# A minibinder against a bacterial AAA family ATPase

The target was a bacterial AAA family ATPase, or possibly one domain of it: MGNIEIAMSRKSVDLKKSTIFIAGVYGTGKSTMCSALSKMLHIPAFSAGDLISSINGEKYGANKTVTDKDGNQALLVERVQQLFKKYERIILAGHFCIFNANAGIEILPESVYHALSISQIILLETNSQTIISNLRRRDGMAYSLKSISKLIEKEREQSERISEQLNCPLSIYQMTFTDQDVQQIALLISQGEKI

We began with this 85-residue minibinder: SEEELVDRLFDEIIELMKKTGAEKMLLTIELRTPKGHTIVYPEPIDAASFDGEDLRDLLRDVAEDLRRHGKEAEIKIRPSSQSSQ

The two are predicted to dock like this:
């Protein structure tokens, strides 16, 4: 009697896995935003890069990550599946496109996003001048306006394509870098959960 | 035309600012694409520092996004709905 009731309860109350995917080019403030959203919404937040690095024990080198991308994606999927053993909802910061040392802009394989239980995508955007300024301050390198503008464009295109493939909401948010951003994005997340 | 759209949106926002009379407000410009994606341009407005050219630059970005999505995309402008008002 008790074992049957427990088993039926677990089967009749399936946990819905929900990944709120926060996308955006580096320099859009994803890390700060995810931390603030996590505190406000009480949803644990993770970075795809950190999940991969923490399992491997160290950060990826540029050449290492380029040559082991399929392994990194399988690892990300495995790590997210482990998170869903503990959580019903997560915030996951990530990218659809990266700068590749050899090829410029690289579009990441699309199959991984189908395995992350993504229920909505929030794409953070800002102008290319702001991104260039943020990258110069952090890296000390000058990036061309044309390259950054193309990366922004490709990240949006991939966000749109993946949202369509997953049939999930996509909200593209123009960052103001004020406290209003976290409030407005939290509202967008709430609206996307009701679809 | 794009400049006609920018002018119309600008005038609509100015009228909304006059109606509310608030020194500070948050306006949300939403572009809803035919595919169901939403692009959100928050516009914090402070009457003491309002710059019409900054608003027009934002509206040109909105108009460019509308152009990418064709005539069936929709633009909606609304004040922030906050129960603390």
């Amino acid at each position: 009697m008790g074992n049957i009731e427990i088993a039926m309860s677990r089967k009749s109350v399936d946990l819905k896995k929900s990944t709120i995917f926060i996308a955006g080019v580096y320099g859009t403030g994803k890390s700060t935003m995810c931390s603030a959203l996590s505190k406000m919404l009480h949803i644990p937040a993770f970075s795809a890069g950190d999940l991969i690095s923490s399992i491997n024990g160290e950060k990826y080198g540029a050449n290492k990550t380029v040559t082991d991308k399929d392994g990194n994606q399988a690892l990300l999927v495995e790590r997210v599946q482990q998170l869903f053993k503990k959580y019903e909802r997560i915030i996951l910061a990530g990218h659809f496109c990266i700068f590749n040392a050899n090829a410029g802009i690289e579009i990441l394989p699309e199959s991984v996003y189908h395995a992350l239980s993504i229920s909505q995508i929030i794409l953070l955007e800002t102008n290319s001048q702001t991104i260039i300024s943020n990258l110069r301050r952090r890296d000390g390198m000058a990036y061309s306006l044309k390259s950054i503008s193309k990366l922004i464009e490709k990240e949006r295109e991939q966000s749109e394509r993946i949202s369509e493939q997953l049939n999930c909401p996509l909200s593209i948010y123009q960052m103001t870098f004020t406290d209003q951003d976290v409030q407005q994005i939290a509202l967008l997340i709430s609206q996307g959960e009701k679809i | 035309s794009e400049e006609e759209l920018v002018d119309r949106l600008f005038d609509e926002i100015i009228e909304l600012m006059k109606k509310t009379g608030a020194e500070k407000m948050l306006l949300t410009i939403e572009l809803r694409t035919p595919k169901g994606h939403t692009i959100v341009y928050p516009e914090p407005i402070d009457a003491a520092s309002f710059d019409g050219e900054d608003l027009r630059d934002l509206l040109r970005d909105v108009a460019e996004d509308l152009r990418r999505h064709g005539k069936e995309a929709e633009i909606k402008i609304r004040p922030s709905s906050q129960s603390s008002q």

Let's look at the site. The binder's second strand lay alongside a target strand, with binder T38 and V40 hydrogen bonding to the backbone of target L170, I172 and Q174. On one side, the binder met a charged target helix bearing R156, E160 and E164. On the other, it reached target T176 and a helix bearing Q180, Q184 and L188.

Every structure here was predicted, and every effect on binding was computed from those models rather than measured. All mutations were in the binder, and each trial was built on and compared with the best design so far, the current lead.

## The paired strand and its surroundings

In trial 1, I39->L/P44->F/D65->F sent computed binding sharply down. I39 had rested on target I172, P44 had touched target T176 and Q180, and D65 had formed a salt bridge with target R156. The variant had no reliable placement on the target. Phenylalanine cannot keep that salt bridge, but any of the mutations could have been responsible.

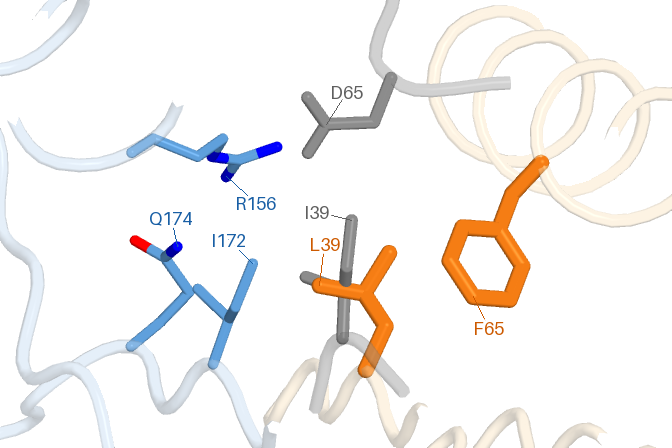
I39->L and D65->F near target R156, I172 and Q174, with old side chains gray, new ones orange and target residues blue. The close-ups each come from a single predicted structure, whose polar contacts are dashed; the description keeps to bonds found in a majority of the models.

Trial 2, E12->K/P79->I, was predicted to be advantageous. Neither position, in the first helix and third strand respectively, held a lasting contact with the target before or after. Isoleucine suits a strand better than proline, so the fold may have benefited, but the contacts did not explain the gain. Both mutations entered the current lead.

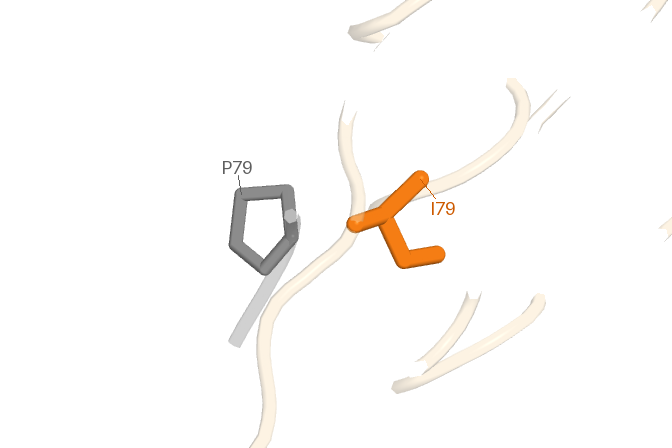
P79->I, with no target residue near enough to draw.

Trial 3 tried L26->M/V40->I/Y41->S and scored far below the current lead. L26, on the first strand, had leaned on target Q180 and Q184. V40 had packed against target Y173 and L188, and Y41 against Q174. With no convincing complex to inspect, we can only suspect that reshaping these side chains together spoiled the fit.

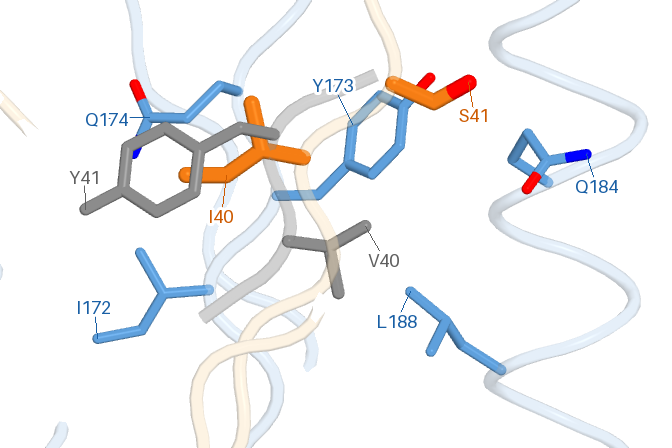
V40->I and Y41->S, overlaid on the earlier pose, with target I172, Y173, Q174, Q184 and L188.

L26->K/I39->A/R68->M, in trial 4, was computed to be strongly unfavorable. Methionine removed a positive charge that had sat near target R156, which sounds helpful. But lysine put a charge into L26's packing site, and alanine removed most of the side chain that had covered target I172. The model found no dependable pose, and the effects could not be separated.

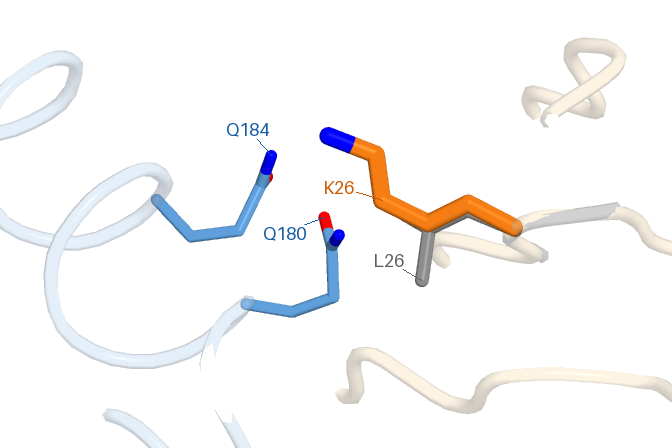
L26->K, overlaid on the earlier pose, with target Q180 and Q184.

With I39->F/P42->A in trial 5, computed binding again fell steeply. P42 had nestled against target Y173, Q174 and T176. Alanine gave up that rigid ring, while phenylalanine added bulk where I39 had met target I172. Either might explain why the binder no longer docked convincingly.

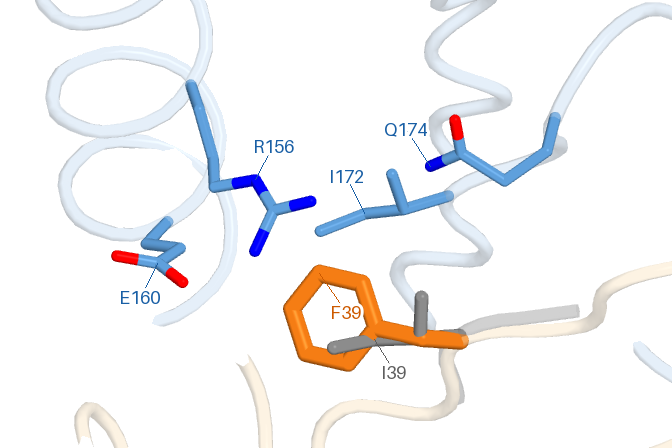
I39->F, overlaid on the earlier pose, with target R156, E160, I172 and Q174.

Trial 6 made a single mutation, P42->K, which was predicted to be severely damaging. This alone left the binding pose uncertain. Proline restrains the backbone and offers a compact nonpolar surface, and a long, charged lysine probably supplied neither against target Y173, Q174 and T176.

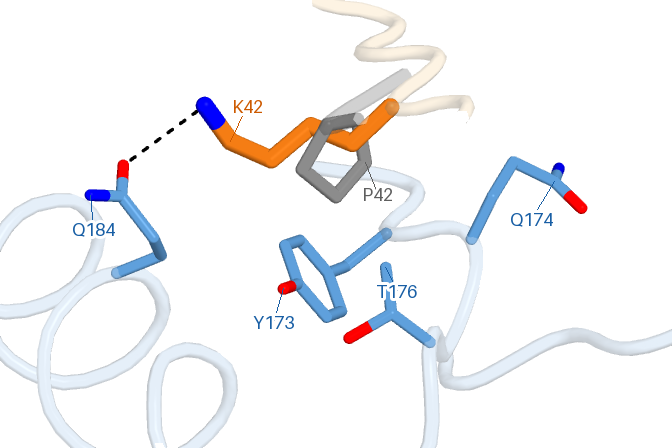
P42->K beside target Y173, Q174, T176 and Q184.

In trial 7, I39->H/P42->N scored well below the current lead, by a large margin. Polar side chains replaced the nonpolar ones that had met target I172 and Y173, and no trustworthy pose emerged. That fitted a need for proline at 42, though it left histidine's share unknown.

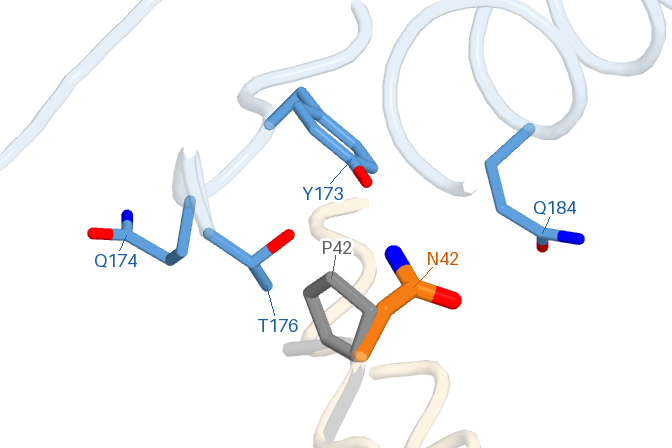
P42->N, overlaid on the earlier pose, with target Y173, Q174, T176 and Q184.

## The second helix and the tail

Now to the binder's second helix, where trial 8, H69->Y, sent computed binding sharply up. Histidine had only grazed target E160. Tyrosine packed against it and hydrogen bonded to both E160 and R156. Its longer reach, ending in a hydroxyl that can donate and accept hydrogen bonds, plausibly suited this oppositely charged pair. The variant became the current lead.

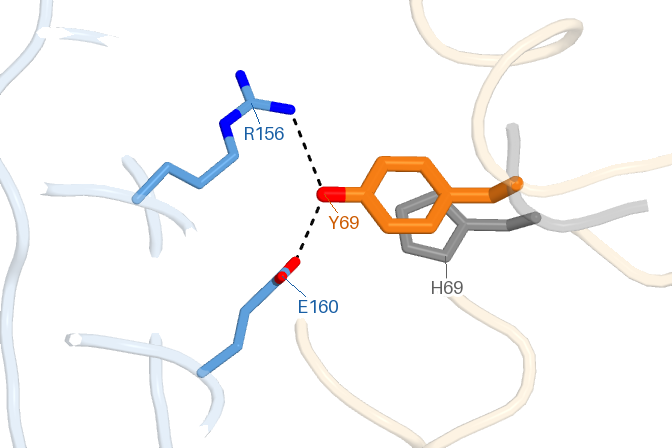
H69->Y beside target R156 and E160.

Trial 9, E30->V/S80->T/Q82->R, was computed to be favorable. In the binder's tail, Q82 had merely brushed target Q180, whereas the longer arginine packed against it. Positions 30 and 80 made no sustained target contact, though valine and threonine both suit strands. Elsewhere, binder T38 gained a hydrogen bond to target S171 and packing on E193, and binder P44 settled against Q180. No single mutation could claim the credit, and all three were carried forward.

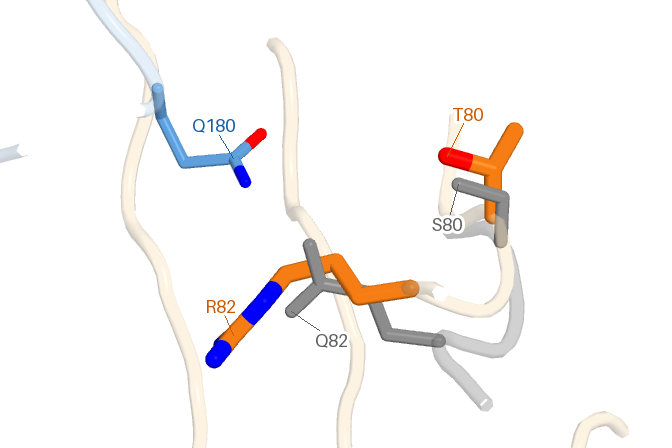
Q82->R and S80->T, with target Q180.

## The two ends of the interface

P42->T/P44->L/Y69->R, trial 10, was predicted to be highly damaging. T42 hydrogen bonded to target Y173 and touched Q184, but lost proline's contacts with Q174 and T176. L44 only skimmed target T178 and Q180. R69 formed a salt bridge with target E160 but brought its positive charge close to R156, and binder T38 lost hold of S171 and E193. The new polar contacts apparently did not repay the losses.

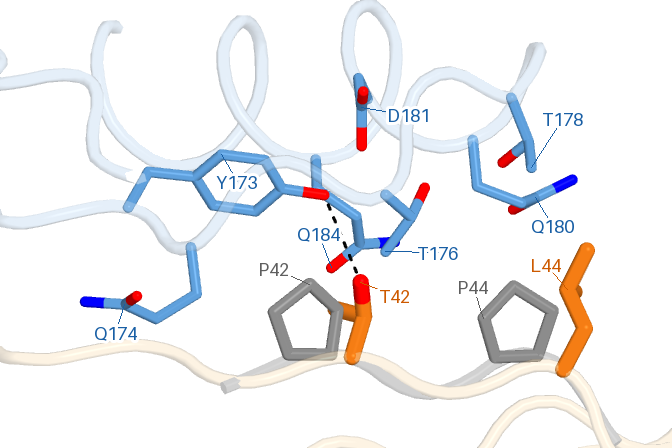
P42->T and P44->L among target Y173, Q174, T176, T178, Q180, D181 and Q184.

Trial 11 was R68->W alone, and computed binding dropped a long way. You might have expected relief, since binder R68 had sat near the like charge of target R156. Tryptophan made no stable contact with the target, and the contacts did not account for the drop. An apparent repulsion was a poor guide to this residue's value.

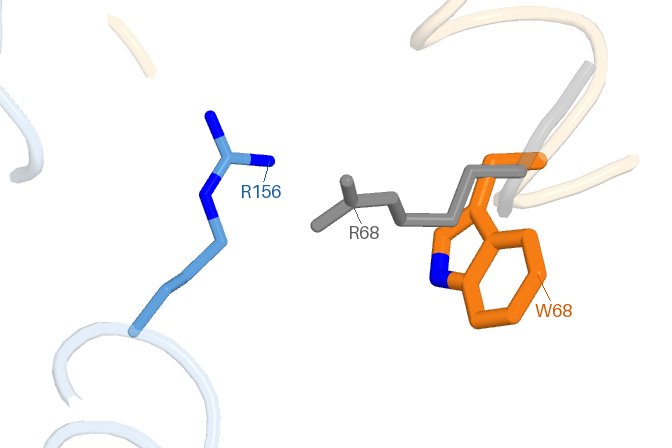
R68->W near target R156.

In trial 12, D11->R/G52->A was predicted to be tolerated, with essentially no change. These positions, in the first and second helices, stayed clear of the target. Binder P44 slipped off target Q180 at no evident cost, and the current lead was kept.

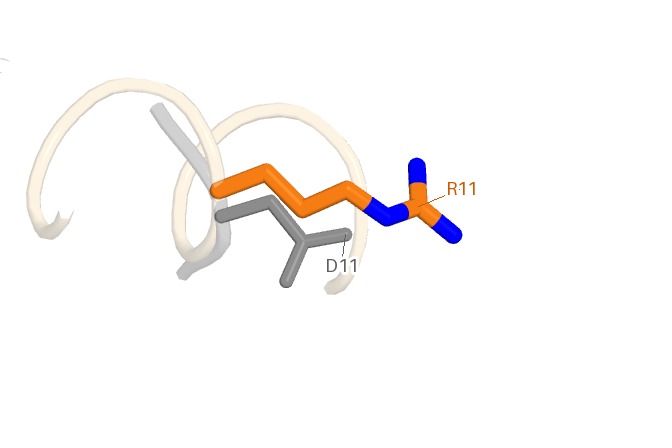
D11->R, with no target residue near enough to draw.

I39->V/Y69->W scored far below the current lead in trial 13. Valine still packed on target I172, but tryptophan made only glancing contact with R156 and E160, without tyrosine's hydrogen bonds. Binder T38 also lost S171 and E193, and P44 lost Q180. The missing hydroxyl was a likely cause, consistent with histidine and arginine at 69, though valine may have contributed.

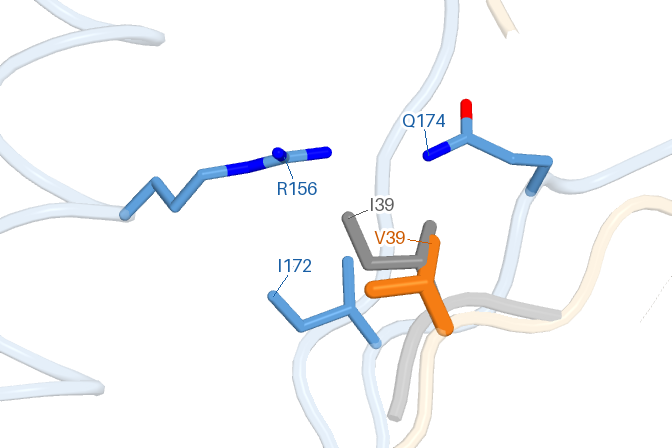
I39->V with target R156, I172 and Q174.

## The outer strands and loops

Trial 14, L26->K/R32->L, was computed to be unfavorable. Lysine kept contact with target Q180 but lost Q184, while position 32 had no regular partner on the target in either form. Binder T38 came away from E193, and P44 from Q180. Leucine may simply have fitted the two glutamines better, although it was never changed alone.

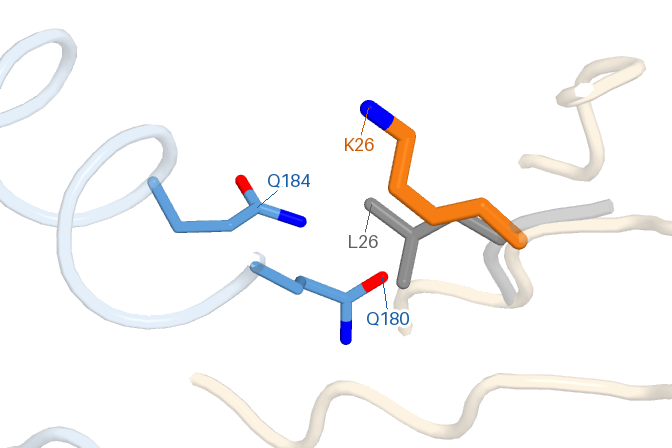
L26->K beside target Q180 and Q184.

A47->M, in trial 15, left computed binding about level. Neither side chain at this loop position engaged the target, so the added bulk presumably had nothing to grip. It was not adopted.

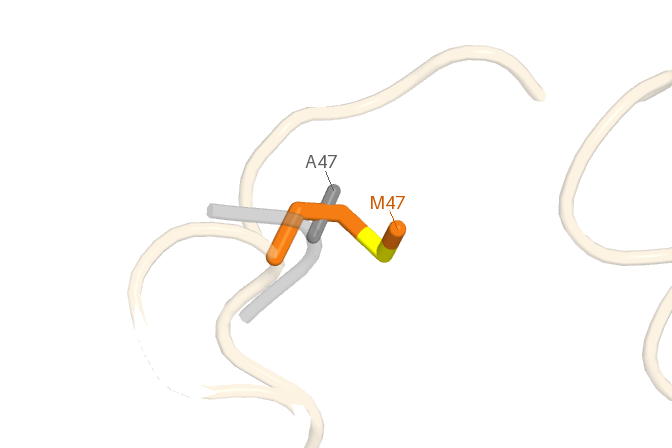
A47->M, with no target residue near enough to draw.

For trial 16, R68->E/R82->A, the prediction was severe damage. Glutamate might have paired with target R156, yet no lasting contact formed. Alanine gave up R82's packing on target Q180, and binder P44 lost Q180 too. The mutations shared the blame in unknown proportion, but once more replacing R68 had brought no reward.

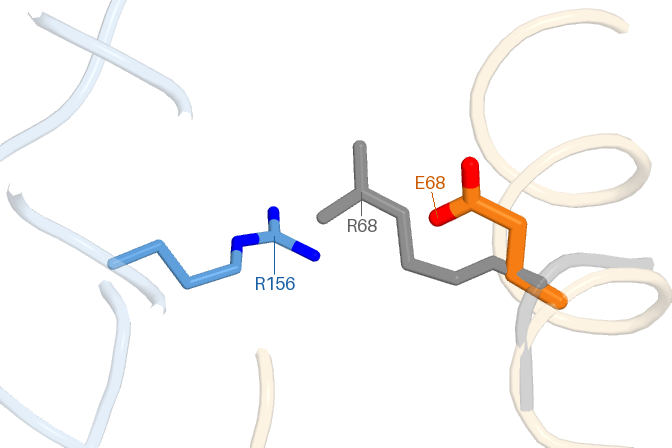
R68->E near target R156.

In trial 17, K35->P/V40->I/R78->E brought computed binding down. Proline removed K35's salt bridge to target E164. Glutamate lost R78's packing on target I195, the last residue of that chain, and its hydrogen bond to the backbone there. I40 preserved the strand pairing and the contacts with Y173 and L188, but traded I195 for S171. Binder H37 gained a hydrogen bond to E160 and packing on I172, while T38 lost S171 and E193. Losing the two basic side chains plausibly outweighed the gains.

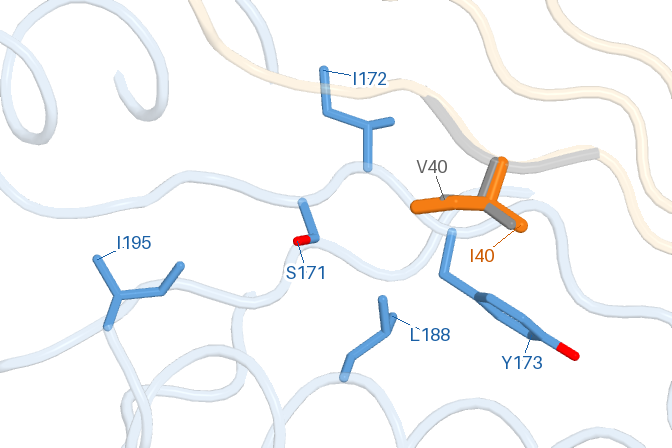
V40->I with target S171, I172, Y173, L188 and I195.

Trial 18, S84->I, was predicted to be neutral. Near the tip of the tail, neither serine nor isoleucine held on to the target, and the current lead stayed in place.

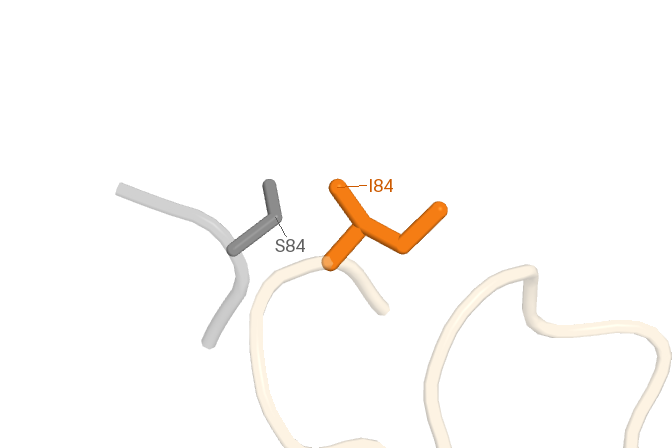
S84->I, with the earlier binder overlaid on the new pose and no target residue near enough to draw.

## What this target wants

The best design overall came from trial 9 and carried E12->K/E30->V/H69->Y/P79->I/S80->T/Q82->R. Its modelled interface was confident, and its predicted binding was far above that of the start.

Its sequence was: SEEELVDRLFDKIIELMKKTGAEKMLLTIVLRTPKGHTIVYPEPIDAASFDGEDLRDLLRDVAEDLRRYGKEAEIKIRITSRSSQ

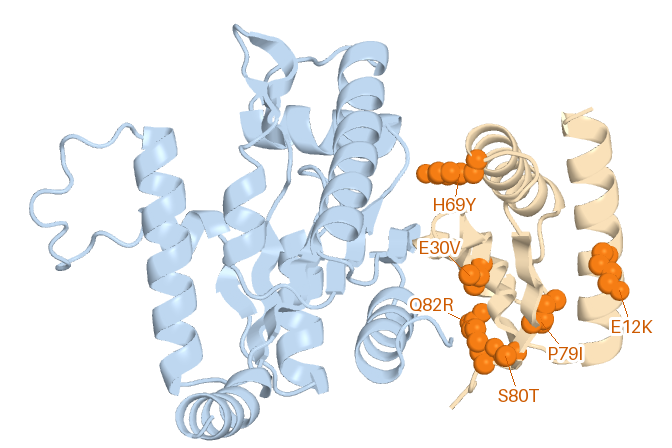
The final complex, with the target pale blue, the binder pale orange and side chains that differ from the start as orange spheres.

So what should you take away? The predictions favored a strand paired with target L170 to Q174 through binder T38 and V40, lined with closely fitting side chains. These were I39 on target I172, V40 on Y173 and L188, Y41 on Q174, and above all the rigid P42. Every variant that changed 39, 40 or 42 scored lower, though only P42 was tested alone.

Against the charged target helix, the predictions favored tyrosine at 69, whose hydroxyl could serve both R156 and E160. The best design also kept D65 and K35 as salt-bridge partners for target R156 and E164, and R68 for reasons the contacts left open. On the other flank, grouped mutations suggested keeping L26, P44 and R82 around target Q180, and R78 at I195.

The predictions argued against replacing P42, exchanging Y69 for a cation or a larger ring, and removing R68 merely because its charge looked misplaced. Mutations away from the target were often neutral, but those that put strand-friendly residues into the binder's sheet accompanied computed gains.